# Designing a minibinder against a Tc1-like transposase protein

The target is a Tc1-like transposase DDE domain-containing protein from *Moniliophthora roreri*, or possibly one domain of it.

Target sequence: MSDLDKEEWHLAVFSDEKKLTVFNGNGHWYCRRRVDEALEPSKLQKMVPHGGGSIMVWGCLTPYRPGRLVRIEGTMTGKKYTEVLEEGYLGTLGDYGIPHDTPDLLFQQDYDLKHTFKTAADWIDYHGIKCLLWAAKSPDINIMENAWAELDRRIWKRVPLPTNKEQLWEAAKEEWAGLDMKYIDSLYDSLPEHIDALLAANRHPTRY

Starting minibinder sequence: GREAIFRRVRDLYREQADELEGEDRQDLRDLFASFAEGFRAENYERAALYLFFMIQQAEYFGLHDIADRQRDALAEIQAL

A model of the two together, with the target as the first chain:
């Protein structure tokens, strides 16, 4: 495998949001008692935790290397989403020396959750960012889902497992940065042929 | 032609706006204003961007039929 060629970074940057959950929540218990039996604390089962805590993250992939992972705290607003894009997307491009106005560069943004639409659109427009704008619903792009599944798998294999949000965040950053070039290349190779043609054209959807 | 495409997006904007209230309707109005500005200036990349965000808003609020028809218009704009 040759060293990274700057031209190989021109295709597309895919992004998405993911909720990560702490697997070791609080213990769970319930009380079981017979009519003629005193309550025995030793017979209590732990209740299944209603939540061990969770974090929201935004992440992106470039053709050969993972992009930045950004923790989202609180409610996603339009302003916060543009801050996420600035830190995450533009930061990733900066990390790899890629100008955001590179002619062949396309950004696939995640589906925004609420009240960010005009602000996000204005930010993208202001920076001249070219987005992958599907005329069809984007049912064929799933490489971020695969990357999230792999991230989850790697976190689940850690010894010890993260037991709180901060440990989970640190583990996520480490495992995400550990996604190697071979794995990511395999994700990009899995894109459907018509999506590859669109990425190569970088301006026009290709219809099959 | 291009005038028919614009009228279709405008009519879909009105359908979507009728389903929204308050800040969500205002956000949509602002998106459509930016779409229209870009479309009139024949800046179809910019027009497509703002229509795409109108589509995302429609999907977020469960307006899937409107979003699907907006996608048809998006495809026509991207062909211009």
């Amino acid at each position: 495998m040759s060293d990274l060629d700057k031209e190989e970074w021109h295709l597309a940057v895919f992004s998405d949001e993911k909720k990560l959950t702490v697997f070791n929540g609080n213990g769970h218990w319930y009380c079981r008692r017979r009519v003629d039996e005193a309550l025995e604390p030793s017979k209590l089962q732990k209740m299944v935790p209603h939540g061990g805590g969770s974090i929201m993250v935004w992440g992106c992939l470039t053709p050969y290397r993972p992009g930045r992972l950004v923790r989202i705290e609180g409610t996603m607003t339009g302003k916060k989403y543009t801050e996420v894009l600035e830190e995450g997307y533009l930061g990733t491009l900066g990390d790899y020396g890629i100008p955001h106005d590179t002619p062949d560069l396309l950004f696939q943004q995640d589906y925004d959750l609420k009240h960010t639409f005009k602000t996000a659109a204005d930010w993208i427009d202001y920076h001249g960012i070219k987005c992958l704008l599907w005329a069809a619903k984007s049912p064929d792009i799933n490489i971020m889902e695969n990357a999230w599944a792999e991230l989850d798998r790697r976190i689940w294999k850690r010894v010890p497992l993260p037991t709180n949000k901060e440990q989970l965040w640190e583990a996520a950053k480490e495992e995400w940065a550990g996604l190697d070039m071979k794995y990511i290349d395999s994700l990009y190779d899995s894109l459907p042929e018509h999506i590859d043609a669109l990425l190569a054209a970088n301006r026009h959807p290709t219809r099959y | 032609g291009r005038e028919a495409i614009f009228r279709r997006v405008r009519d879909l904007y009105r359908e979507q706006a009728d389903e929204l209230e308050g800040e969500d309707r205002q956000d949509l109005r602002d998106l459509f204003a930016s779409f229209a500005e870009g479309f009139r200036a024949e800046n179809y990349e910019r027009a497509a961007l703002y229509l795409f965000f109108m589509i995302q808003q429609a999907e977020y609020f469960g307006l899937h039929d409107i979003a699907d028809r907006q996608r048809d218009a998006l495809a026509e704009i991207q062909a211009l």

All structures and effects on binding described here are computed predictions, and none has been measured.

## The contacts with Lys118 and Asp125

The first step is Asp27Met, in the binder's second helix. Asp27 rests against the target's Lys118 and hydrogen bonds to its backbone. This variant is predicted to be a far weaker binder than the starting design, which is retained. No reliable bound structure emerges. Methionine cannot reproduce the hydrogen bonding of a carboxylate, so the backbone interaction is probably important.

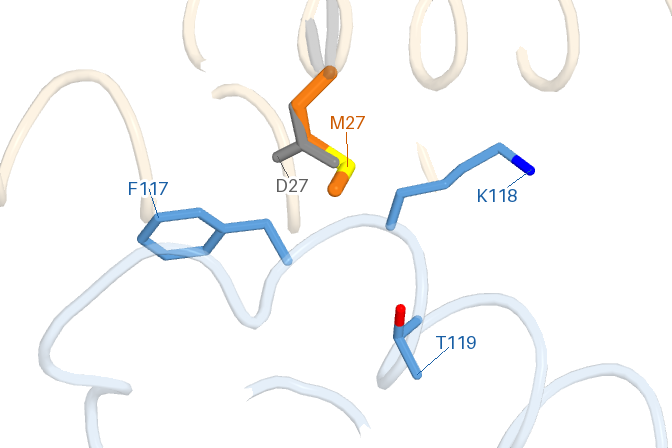
Asp27Met laid onto the earlier pose near the target's Phe117, Lys118 and Thr119, with the old side chain gray, the new one orange and target residues blue. Dashes in these pictures mark polar contacts in a single prediction; a bond that most other predictions lack is treated as absent in the text.

The next step combines Asp30Ser/Ser34Thr/Arg46Tyr. On the second helix, Asp30 lies against the target's Lys118 and Ser34 grazes it, while Arg46 on the third helix forms a salt bridge with the target's Asp125. With these mutations installed, the binder is expected to be greatly inferior, and they are discarded. The complex cannot be modelled with confidence. Removing a charge beside each of two oppositely charged target residues is a plausible cause, although the individual effects cannot be separated.

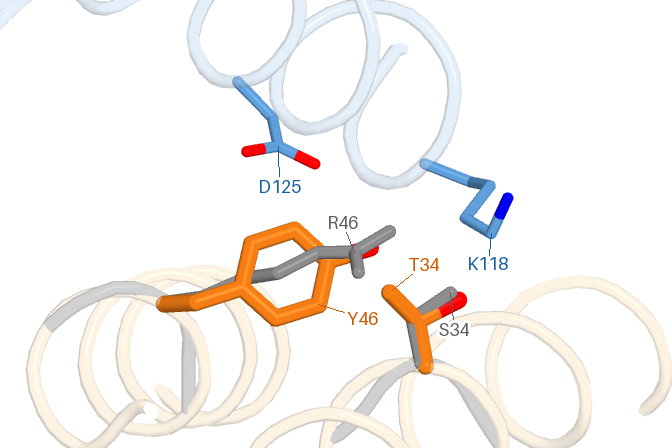
Arg46Tyr and Ser34Thr laid onto the earlier pose, with the target's Lys118 and Asp125.

## The surface around Leu133

Phe52Trp enlarges an aromatic residue on the third helix that touches only the target's Leu133. Its predicted effect is improved engagement, and the variant becomes the best design so far. Trp52 keeps the Leu133 contact and also reaches the target's Gln109 and Tyr111, while the binder's Asp27 gains a contact with the target's Phe117. The broader indole ring appears to cover loop surface that phenylalanine leaves unused.

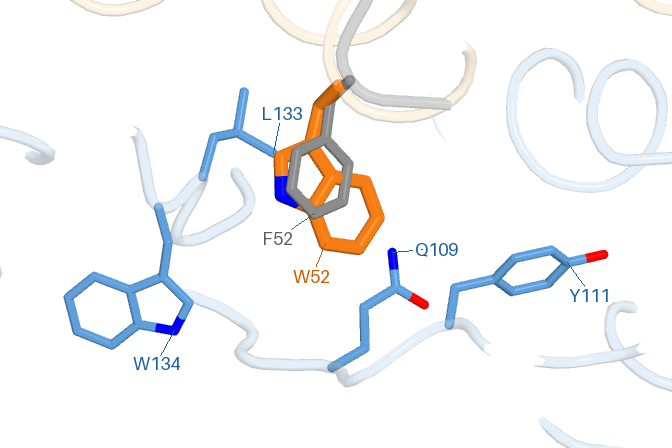
Phe52Trp beside the target's Gln109, Tyr111, Leu133 and Trp134.

Ser34Ala/Arg46Trp/Arg71Trp follows. Ser34 is marginal to the interface, Arg46 pairs with the target's Asp125, and Arg71 on the fourth helix lies along the target's Ala135, Ala136 and Lys137. The change seems to hurt predicted binding severely and is not kept. No dependable pose is found. This is another loss of the positive charge at position 46, but the bulky ring at position 71 could also be responsible.

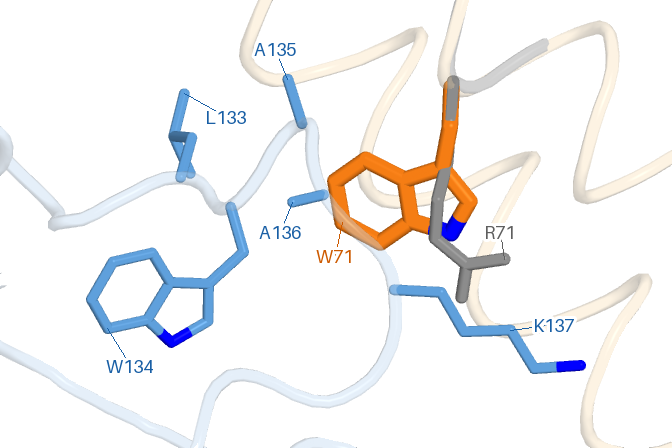
Arg71Trp laid onto the earlier pose, next to the target's Leu133 through Lys137.

## Charged and polar positions

Arg46Lys exchanges the binder's salt-bridge partner for the target's Asp125 with another basic residue. Where this mutation is made, predicted affinity is preserved, and the best design so far keeps its arginine. Lys46 makes the same packing contact and the same salt bridge. The site therefore seems to accept a positive charge on a long side chain without requiring a guanidinium group.

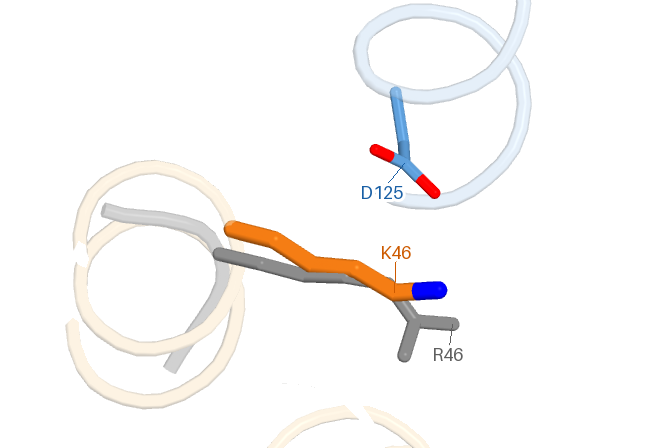
Arg46Lys beside the target's Asp125.

Arg69Glu reverses the charge of a fourth-helix residue that has no persistent contact with the target. If it is made, binding is likely to be comparable, according to the prediction, and it is not adopted. Glu69 also stays clear of the target, which presumably explains why either charge serves.

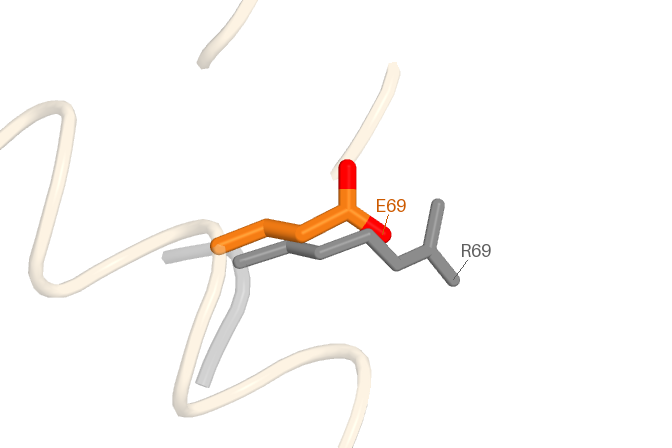
Arg69Glu, with no target residue close enough to be drawn.

Asp27Ser returns to the second helix. In the best design so far, Asp27 sits against the target's Thr116 and Phe117 and hydrogen bonds to the backbone of Phe117 and Lys118. The serine variant is modelled as a weaker binder and is set aside. Ser27 makes no lasting contact, and the binder's Tyr60 loses touch with the target's Leu113. The two backbone partners lie at the start of a target helix, where exposed amide groups commonly favor a negative charge. Aspartate probably caps this helix, a role for which serine seems too short and methionine too nonpolar.

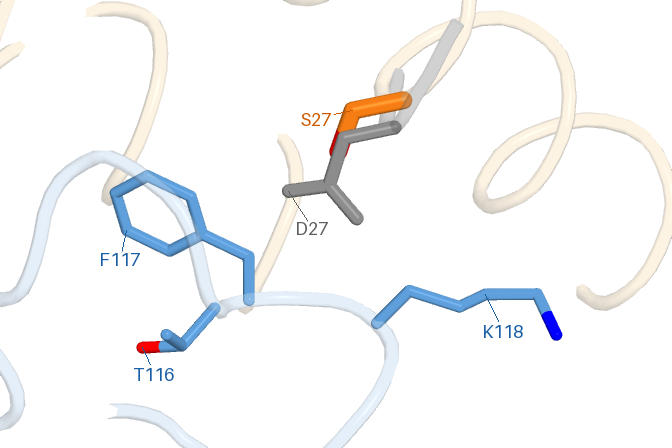
Asp27Ser near the target's Thr116, Phe117 and Lys118.

## The face of the target helix and its surroundings

In Leu49Val/Glu59Arg/Asp68Tyr, the original Leu49 on the third helix packs against the target's Ile124, Asp125 and Leu133, whereas Glu59 and Asp68 only brush the target's Lys137. With the three installed, the binder is predicted to prove inferior, so none is retained. Val49 reaches only Ile124, and Tyr68 makes no stable contact. Arg59 forms a salt bridge with the target's Asp110, and the binder's Phe53 picks up the target's Leu113. However, the binder's Gln56 loses the target's Tyr111, and its Arg71 loses Ala135 and Lys137. The thinner packing may outweigh the new salt bridge, though no single mutation can be blamed.

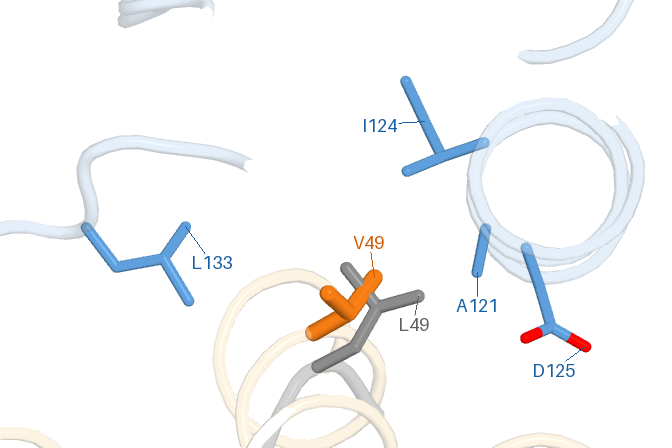
Leu49Val with the target's Ala121, Ile124, Asp125 and Leu133.

Leu31Phe/Leu49Glu/Gln57Asp alters the center of the interface. Leu31 on the second helix contacts the target's Phe117 and Lys118, Leu49 covers Ile124, Asp125 and Leu133, and Gln57 on the third helix meets Phe117. Predicted engagement is sharply reduced, and the best design so far stands. The variant has no credible bound arrangement. Its new carboxylates would face hydrophobic surface, with Glu49 also close to the acidic Asp125, and the larger residue at position 31 may add strain.

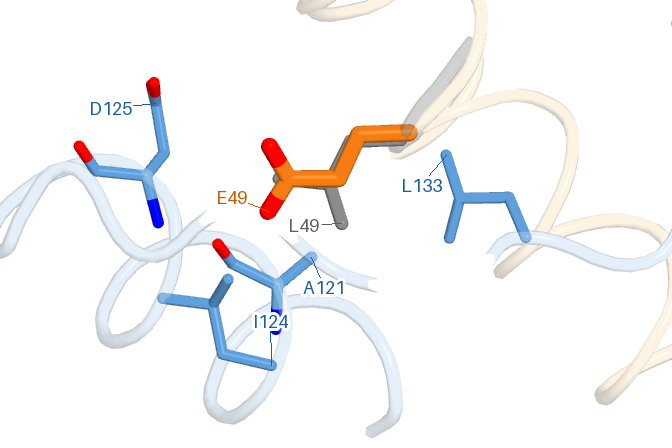
Leu49Glu laid onto the earlier pose, facing the target's Ala121, Ile124, Asp125 and Leu133.

## Position 46 and residues outside the interface

Arg14Phe/Leu28Val/Arg46Lys changes the partner of the target's Asp125 together with residues on the first and second helices that do not regularly touch the target. The combination seems to hurt predicted binding and is dropped. Lys46 keeps the salt bridge, Phe14 and Val28 remain out of contact, and the binder's Glu45 gains a contact with the target's Lys130. The binder's Tyr50 loses its hydrogen bond to Asp125, and Tyr60 leaves the target's Leu113. Since Arg46Lys alone is neutral, the other mutations may be disturbing the packing of the binder's own helices.

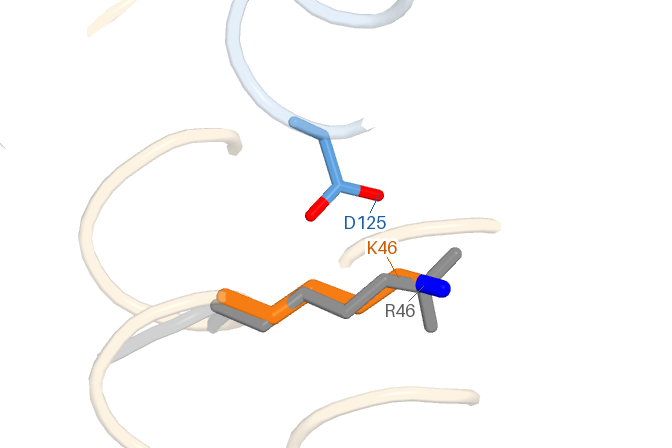
Arg46Lys, as modelled with Arg14Phe/Leu28Val, beside the target's Asp125.

Arg10Glu/Arg46Lys/Asp65Arg pairs the same exchange at the salt bridge with charge reversals on the first and fourth helices, at positions that also lack steady target contacts. Where these mutations are made, predicted affinity climbs, and all three are carried forward with Trp52 in the new best design so far. Lys46 still pairs with the target's Asp125, neither Glu10 nor Arg65 engages the target, and the binder's Tyr50 again loses its hydrogen bond to Asp125. The contacts do not explain the gain. An effect on the binder's internal charge balance is possible, but neither reversal is tested alone.

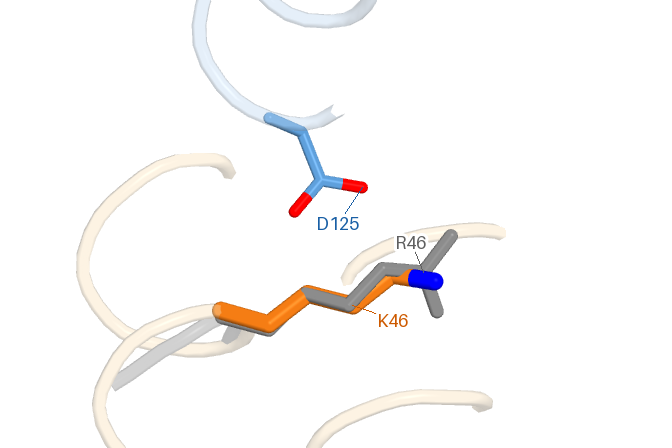
Arg46Lys, as modelled with Arg10Glu/Asp65Arg, beside the target's Asp125.

## Side-chain size and chemistry across the central helices

Leu31Phe is now made alone, replacing the leucine that lies against the target's Phe117 and Lys118. The prediction is that binding is likely to be much poorer, and leucine stays. Phe31 touches the same target residues, and the binder's Trp52 even gains the target's Trp134. However, the binder's Asp27 loses its packing against Phe117 and both backbone hydrogen bonds. The larger ring probably holds the second helix away from the position that Asp27 requires.

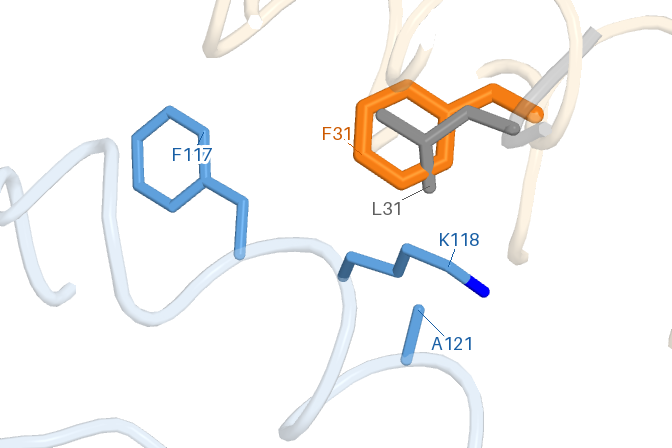
Leu31Phe with the target's Phe117, Lys118 and Ala121.

Trp52Ala removes the ring that spans the target's Gln109, Tyr111 and Leu133. This variant is predicted to be a much weaker binder than the best design so far and is rejected. Ala52 makes only glancing contact with Leu133, and the binder's Asp27 again loses its Phe117 packing and its backbone hydrogen bonds. Tryptophan, phenylalanine and alanine thus suggest that ring area matters here, perhaps because it steadies the whole binder on the target.

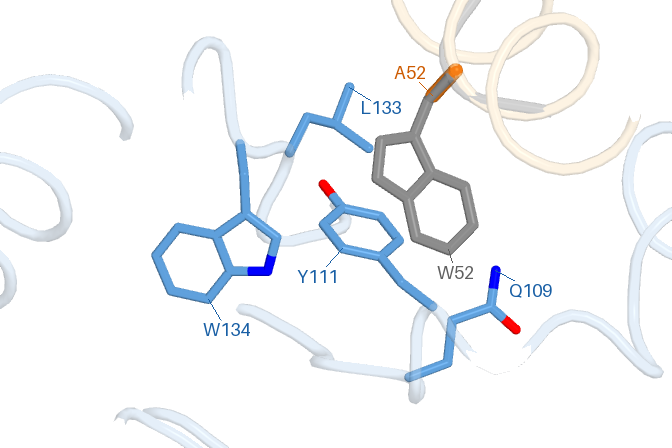
Trp52Ala beside the target's Gln109, Tyr111, Leu133 and Trp134.

Lys46Met replaces the partner of the target's Asp125 with an uncharged side chain of similar length. With methionine installed, the binder is expected to be far inferior, so lysine is kept. No convincing complex is obtained. This single mutation points to the charge itself as the requirement, in agreement with the equivalence of arginine and lysine and with the losses in the variants carrying tyrosine or tryptophan here.

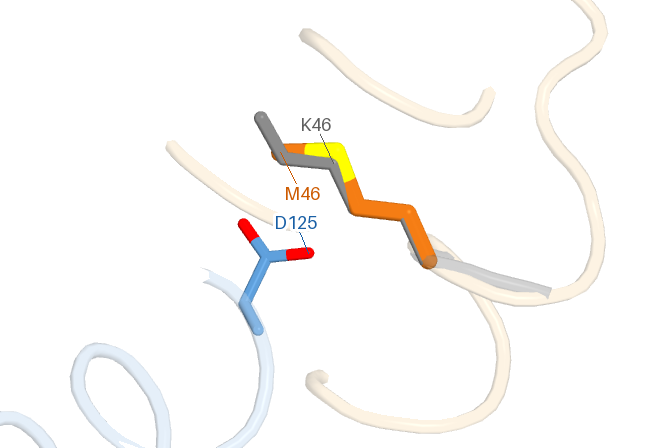
Lys46Met laid onto the earlier pose, beside the target's Asp125.

Ala48Leu/Trp52Gln/Gln57Met reworks the third helix. Ala48 skims the target's Leu133, Trp52 covers Gln109, Tyr111 and Leu133, and Gln57 contacts Phe117. The computed effect is a large reduction in engagement, and the mutations are not carried forward. The binder shifts to a different pose, in which Gln52 touches the target's Leu198 and hydrogen bonds to its Asn202, Met57 just reaches Tyr111, and Leu48 has no consistent partner. The binder's Asp27 loses its packing and hydrogen bond at Phe117, and its Tyr50 leaves the target's Lys118. Loss of the indole is a likely contributor, given Trp52Ala, although the other mutations may share in the effect.

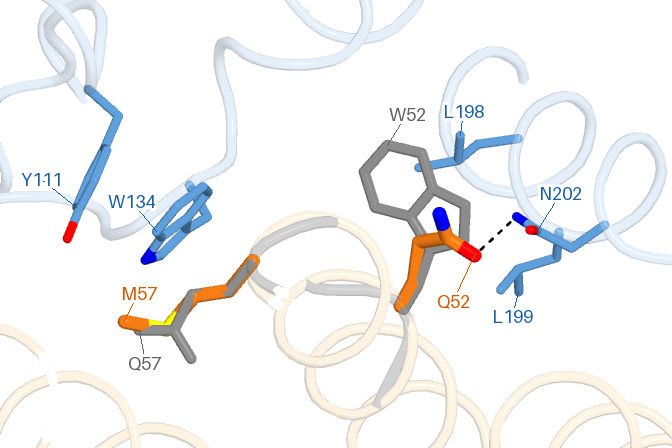
Trp52Gln and Gln57Met, with the old binder laid onto the new pose, near the target's Tyr111, Trp134, Leu198, Leu199 and Asn202.

Leu31Ile/Glu45Lys/Tyr50Phe involves both central helices. Leu31 contacts the target's Phe117 and Lys118, and Glu45 forms a salt bridge with its Lys130. Tyr50 lies across the target's Lys118, Ala121 and Asp125 and hydrogen bonds to Asp122. The change seems to hurt predicted binding greatly, leaving the best design so far unchanged. The variant cannot be placed reliably on the target. Lys45 would face a like charge, Phe50 lacks the hydrogen-bonding hydroxyl, and Ile31 branches closer to the backbone, so any of the three could contribute.

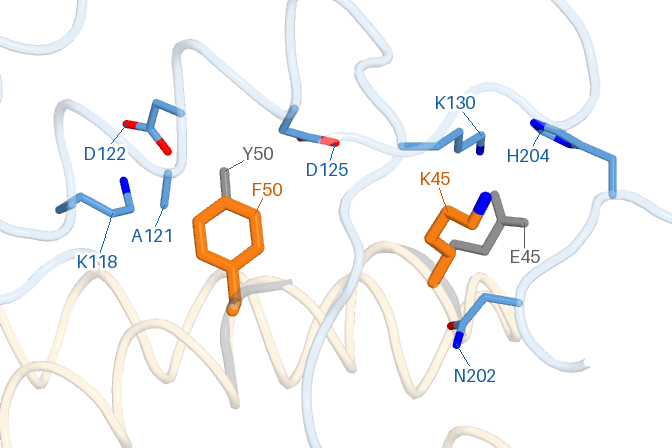
Glu45Lys and Tyr50Phe laid onto the earlier pose, with the target's Lys118, Ala121, Asp122, Asp125, Lys130, Asn202 and His204.

## What the target wants from a binder

The best design overall carries Arg10Glu/Arg46Lys/Phe52Trp/Asp65Arg. It is predicted to bind far better than the starting design, with a confidently modelled interface.

Final sequence: GREAIFRRVEDLYREQADELEGEDRQDLRDLFASFAEGFRAENYEKAALYLWFMIQQAEYFGLHRIADRQRDALAEIQAL

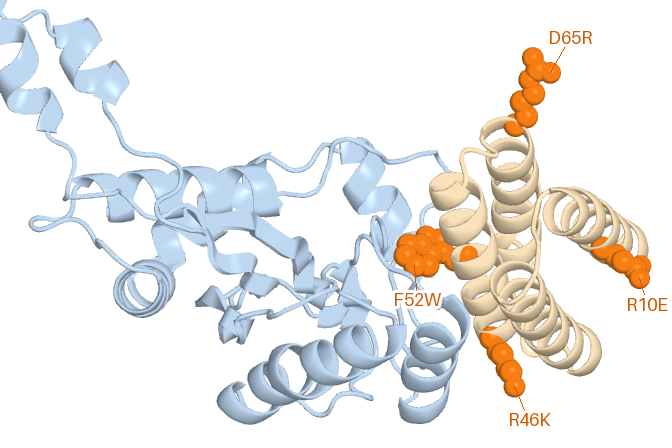
The whole final complex, with the target pale blue, the binder pale orange and the side chains that differ from the start as orange spheres.

The predictions favor a binder that covers the target helix from Phe117 to Asp125 and the loops beside it. Single mutations give the clearest guidance at four binder positions. Position 27 favors aspartate, which bonds to the backbone of the target's Phe117 and Lys118, and neighboring position 31 favors leucine over the bulkier phenylalanine. Position 46 calls for lysine or arginine opposite the target's Asp125. Position 52 favors tryptophan, whose ring spans the target's Gln109, Tyr111 and Leu133.

Combined mutations suggest, less firmly, keeping the binder's Leu49 against the target's Ile124 and Leu133, Tyr50 bonded to Asp122, Glu45 opposite Lys130 and Asp30 beside Lys118. The binder's Phe53, Gln56 and Tyr60 gather around the target's Phe117, and its fourth helix follows the loop from Leu133 to Lys137, but these contacts are not tested individually.

The predictions argue against neutralizing position 27 or 46, crowding position 31 or shrinking position 52, and probably against placing acidic side chains on the hydrophobic center. Mutations outside the interface can accompany either gains or losses, and a new contact offers little when it comes at the expense of the backbone hydrogen bonds made by the binder's Asp27.